# Shaping a minibinder for a type 3 secretion system stator protein

The target is the type 3 secretion system stator protein from Burkholderiales.

Target sequence: MFFVIPVRDKPGCPDDAPPLRVGVASGVVPRETVQAYVQTQDILSAAHEEASRLAQAARFAYDEQRQRGYADGLELARQAQSERMVEVVSRTVDYFERIEQRMVTLVTDAVRRIVCEVPDDVRVLAVVRSVLSVVRNQKQITLRLNPRQVDTVQSHLNDLLIAYPGNGFIDLVADSRITMDACVLESEMGFVEASLEGQLRVLRNVFERVLGSNDETTSSAPHA

Starting binder: MSEFEERREEAIEKLEIITEIVRSFLKQLPGDPDSEAAKELYREIQRFREFFDSAFKKLDELES

All structures and outcomes here are computed predictions, and none has been confirmed by experiment.

## Helix 1 and the target's hydrophobic face

What does R7H+V22Y do to the starting binder? The mutant ranks worse, so the start remains the template, meaning the best design so far. Binder R7 forms a salt bridge with target E97, and V22 sits against target V111 and F207. Tyrosine may be too bulky there, but the mutant cannot be placed reliably and either substitution could be responsible.

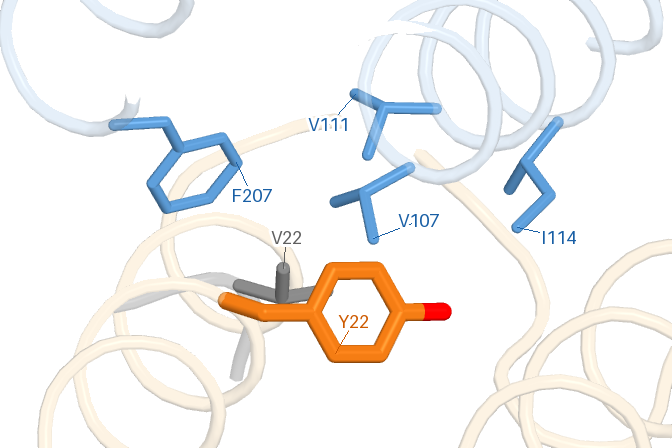
V22Y beside target V107, V111, I114 and F207, with the old side chain gray, the new one orange and target residues blue. Throughout, dashed lines are the polar contacts of just the one model drawn; only those that persist from model to model count as bonds in the text.

How does V22E+I45F fare? It is predicted to impair binding. Glutamate brings a charge to the nonpolar spot by target V111 and F207, which is probably costly, while phenylalanine enlarges a side chain that only grazes target V107. The mutant's binding position is too uncertain to reveal new contacts.

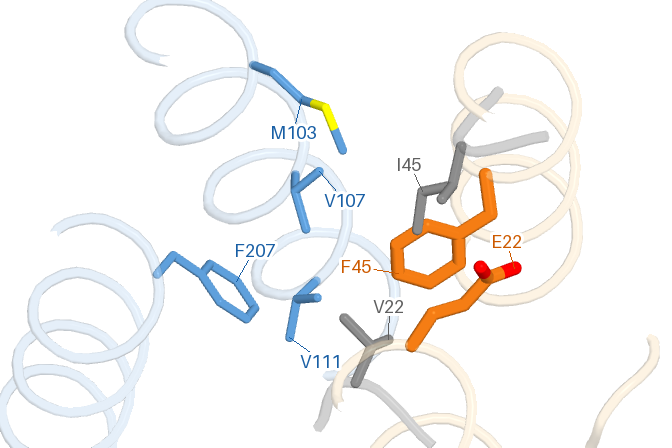
V22E+I45F overlaid on the template's pose, near target M103, V107, V111 and F207.

What about larger rings, in F4W+F25W? This mutant is expected to be a weaker binder. In the template, F4 touches target V89, and F25 nestles among target V111, Q199, L200 and L203. Tryptophan might overfill that pocket, though no dependable arrangement emerges to confirm it.

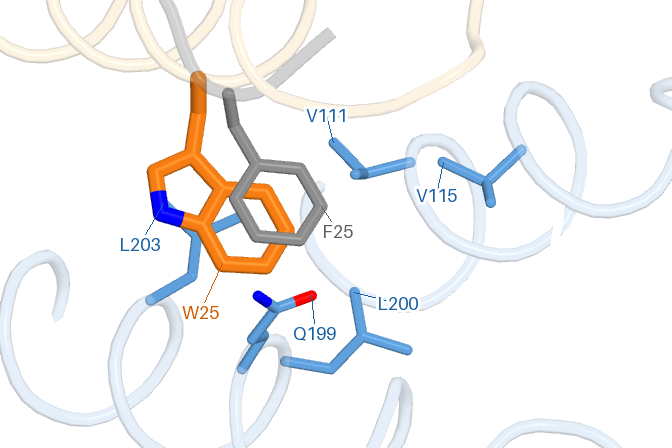
F25W among target V111, V115, Q199, L200 and L203.

And smaller side chains, in F4L+I18V? The pair ranks better and becomes the template. Binder L4 still meets target V89, while V18 keeps target F207 and L211 and adds V107. Binder R7 and K14 also gain salt bridges to target E100. Less bulk may let the helix settle more comfortably, but neither substitution is tested alone.

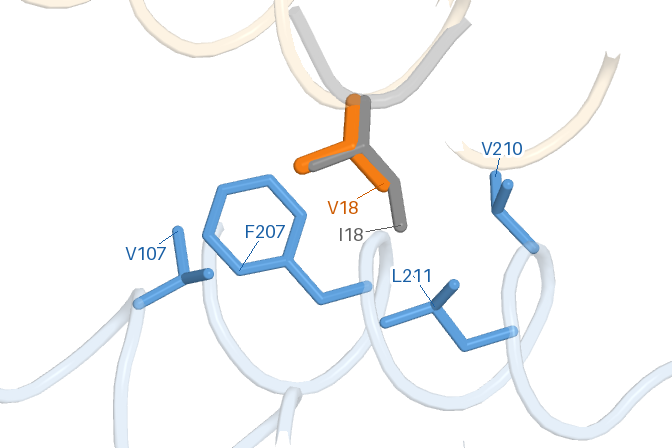
I18V near target V107, F207, V210 and L211, with the old binder overlaid on the new pose.

What follows from P30T, at the end of helix 1? It is predicted to improve binding greatly, and is carried forward. Proline rests on target V122 and A126, whereas threonine lies against V115 and V118. Threonine's methyl group and less constrained backbone may suit this valine patch. The gain comes even though binder R7 loses its bridge to target E100 and binder V18 leaves target V107.

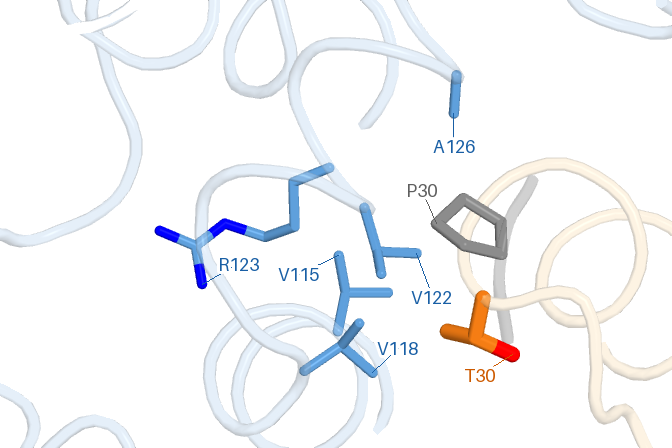
P30T with target V115, V118, V122, R123 and A126.

## The flanks around target E100 and I114

Does A11N make a difference? It ranks about the same, and the template stays. Alanine only brushes target E100, while asparagine donates a hydrogen bond to it. Binder K14 loses its salt bridge to that same glutamate, so one polar interaction may simply replace another.

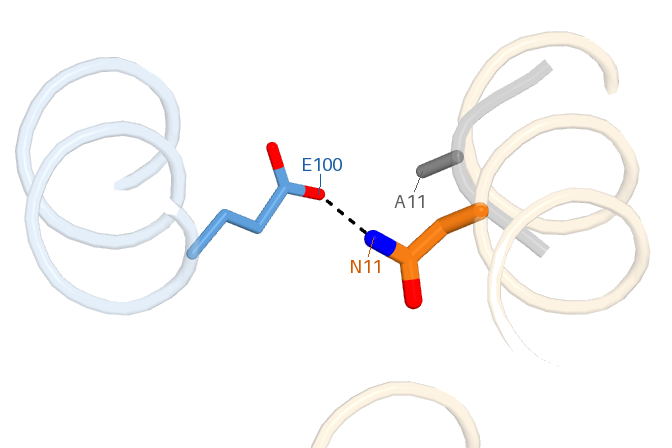
A11N beside target E100.

Where does R7W+L41I land? It ranks far worse. Binder R7 skims target V93 and E97, whereas tryptophan leans on V93 and F96. On helix 2, I41 keeps target A110 but trades I114 for V107 and V111. The binder shifts: its L29 reaches target A126, but its K14, F52 and F56 lose target E100, I99 and F96, respectively. That wider disturbance may outweigh the local gains.

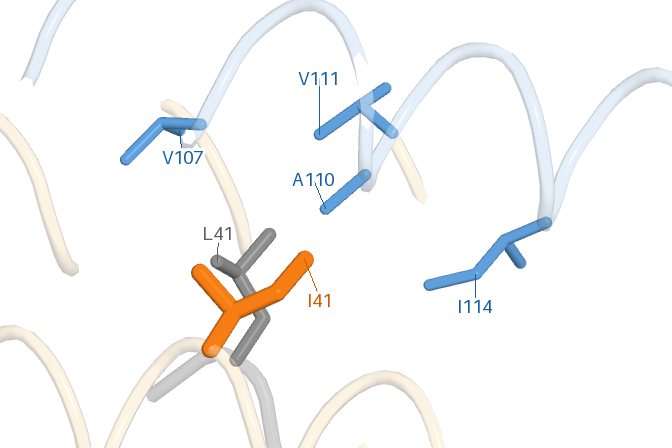
L41I among target V107, A110, V111 and I114.

What happens with F52M? Predicted binding hardly changes, and the template keeps F52. The ring covers target F96, I99 and E100, while methionine holds only F96 in a shifted pose. A flexible nonpolar chain appears to be an adequate stand-in.

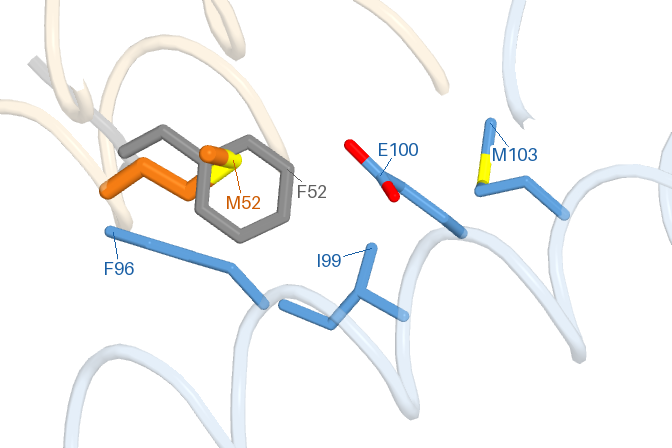
F52M with target F96, I99, E100 and M103.

How does A37K+E44D compare? It ranks level with the template and is not kept. Binder K37 retains alanine's contact with target I114 and adds a salt bridge to E117. Shortening binder E44 to aspartate gives up its contact with target Y37. The effects may cancel, or both may be small.

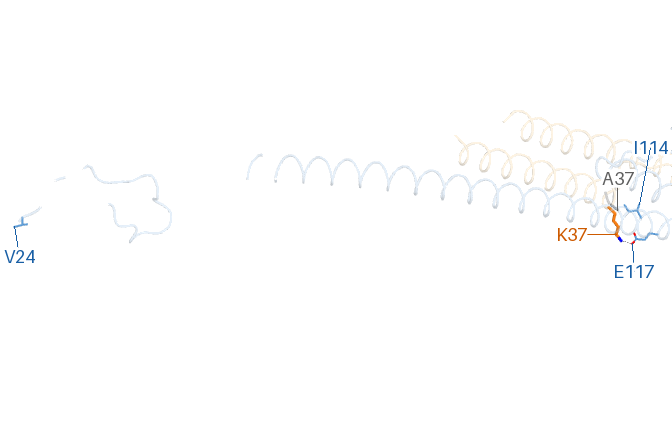
A37K near target V24, I114 and E117.

What comes of R7Y+E40P? A weaker binder is expected. Tyrosine sits more firmly on target V93 and E97 than arginine does, and binder position 40 has no stable partner before or after. The binder moves, gaining target A126 through L29, while its T30, L41 and F52 lose target V115, I114 and I99, respectively. Proline may distort helix 2, though its effect is not isolated.

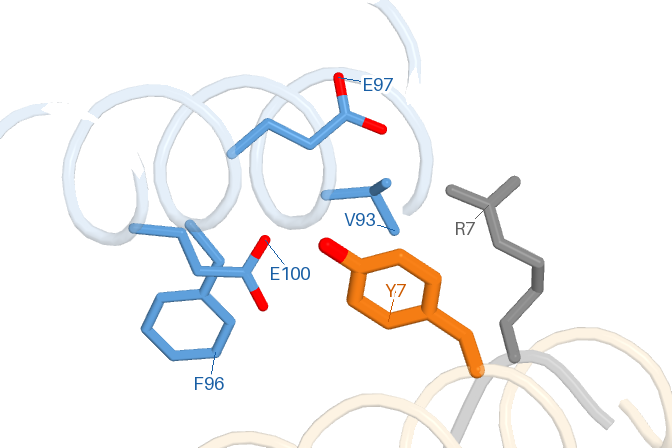
R7Y beside target V93, F96, E97 and E100.

## The tip of helix 1 and the middle of helix 2

What is the effect of L29M+F48V? The pair is predicted to improve binding and joins the template. Binder M29 keeps leucine's contact with target V115 and extends to A126. Binder F48 touches target T40, I99 and M103, of which valine retains only M103, and the bridge from binder K14 to target E100 disappears. Methionine's reach, valine's smaller size or both could account for the gain.

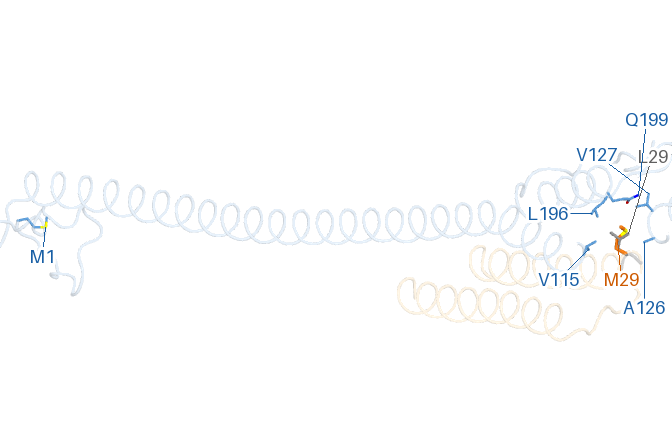
L29M with target V115, A126, V127, L196 and Q199.

Does neighbouring Q28K matter? Binding is expected to be similar, so Q28 stays. Glutamine lightly touches target A126, R129, S130 and Q199. Lysine forms a hydrogen bond to target Q199, and binder R7 settles against target V93. Competition from water may leave the new bond worth little.

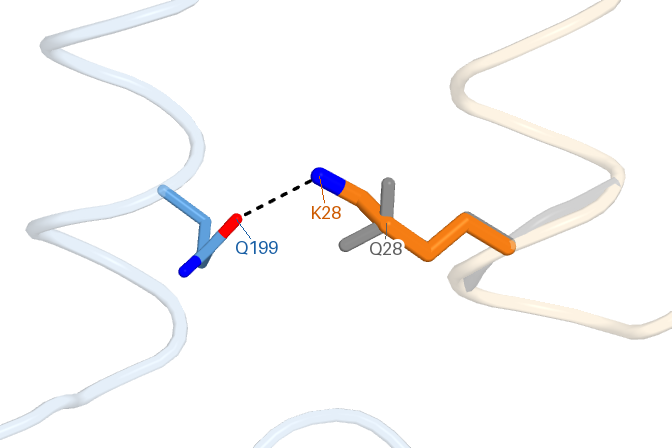
Q28K and target Q199, with the old binder overlaid on the new pose.

How does the template respond to S35F+F52W? The mutant is expected to be a much weaker binder. In the binder's loop, F35 rests on target I114, which serine scarcely reaches. Binder W52 keeps target F96 but loses I99 and E100. F52M sheds the same contacts without penalty, so that loss alone seems insufficient. Added bulk may be the cause: the binder shifts and its T30 leaves target V115, although its K14 regains target E100.

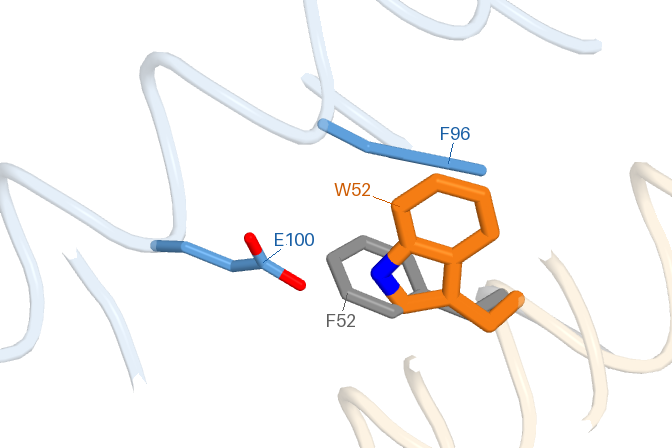
F52W near target F96 and E100, with the old binder overlaid on the new pose.

What does M29I+K58A change? The ranking barely moves, and the template stands. Isoleucine meets target V115 and A126 just as methionine does, suggesting that either nonpolar shape serves. Neither lysine nor alanine at binder position 58 makes lasting contact with the target.

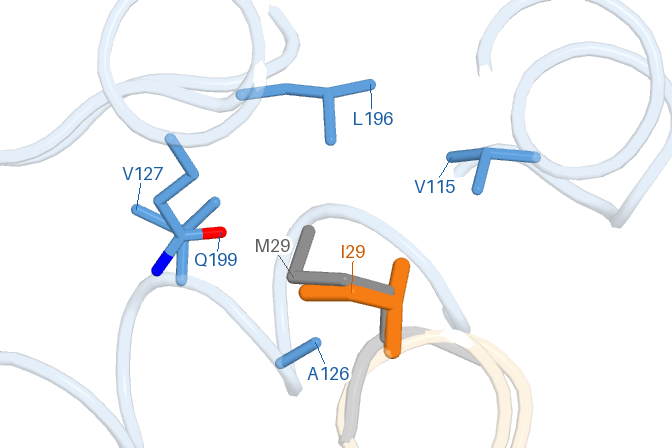
M29I with target V115, A126, V127, L196 and Q199.

## The end of helix 2 and the aromatic contacts

What if the side chain branches earlier, in L59I? Predicted binding is essentially unchanged, and leucine stays. Both isomers lie against target T92. The salt bridge from binder K14 to target E100 returns without evident benefit.

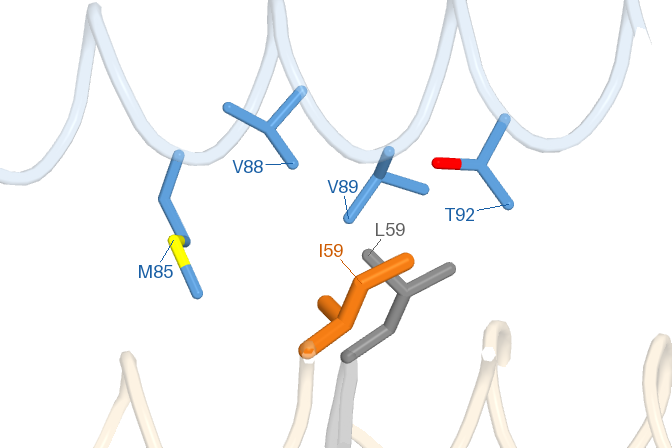
L59I beside target M85, V88, V89 and T92.

How do the polar substitutions Q28T+L59Q perform? They rank alongside the template and are not adopted. Binder T28, like glutamine, only skims target A126 and R129, and Q59 lets go of target T92. Binder F52 and A55 lose target E100 and F96, while binder L4 and K14 pick up target T92 and E100, perhaps compensating.

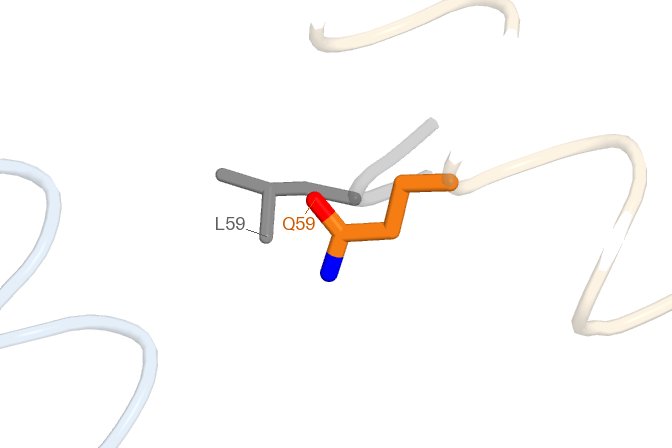
L59Q with the old binder overlaid on the new pose and no target residue near enough to draw.

And L59M+E63Q? This mutant is expected to bind about as well as the template, which is retained. Methionine keeps target T92 and adds target A51. Binder E63 grazes target V89, whereas Q63 rests on target M85, and binder F51 gains target I99. These added contacts do not explain the flat result.

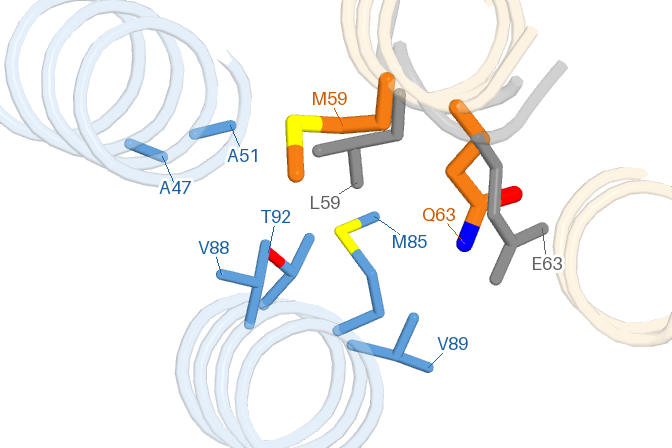
L59M+E63Q near target A51, M85, V89 and T92, with the old binder overlaid on the new pose.

What results from F25L+F56W? It is predicted to impair binding. Binder F25 spans target V111, Q199, L200 and L203, but leucine reaches only L203. Binder W56 stays on target F96, as phenylalanine does. Elsewhere, binder I21 loses target V206 and binder R7 gains target V93. An underfilled pocket is a plausible cause, though F56W may contribute.

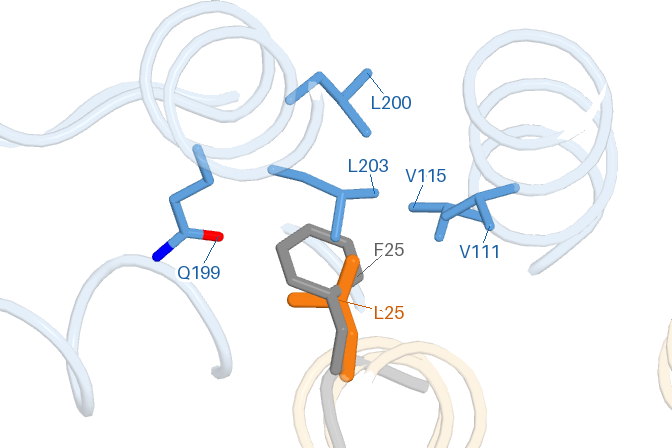
F25L among target V111, V115, Q199, L200 and L203.

## The whole interface

The best design is the template carrying F4L+I18V+L29M+P30T+F48V. It ranks far better than the start, and its interface is predicted with confidence.

Final binder: MSELEERREEAIEKLEIVTEIVRSFLKQMTGDPDSEAAKELYREIQRVREFFDSAFKKLDELES

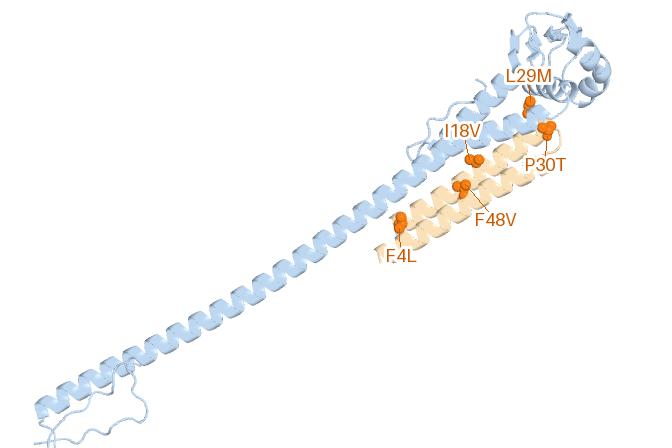
The final complex, with the target pale blue, the binder pale orange and side chains that differ from the start as orange spheres.

The predictions favor a broad nonpolar face spread over both binder helices. On helix 1, they favor compact aliphatic side chains at 18 and 22 against target F207, and phenylalanine at 25 between target V111 and L203. At its tip, threonine at 30 against target V115 and V118 is the only gain traced to a single substitution, and methionine or isoleucine at 29 reaches target A126.

On helix 2, binder L41 covers target A110 and I114, and binder I45 and V48 meet target M103. Binder F51, F52, A55 and F56 surround target F96, with methionine tolerated at 52. Binder positions 28 and 59 accept varied side chains, and extra hydrogen bonds or salt bridges bring no consistent predicted gain.

The predictions disfavor tyrosine or glutamate at binder position 22, replacing F25, aromatic rings at 7, proline at 40, and added bulk at 35 and 52 together. Each of these warnings comes from paired substitutions, so the blame on any one position remains an inference.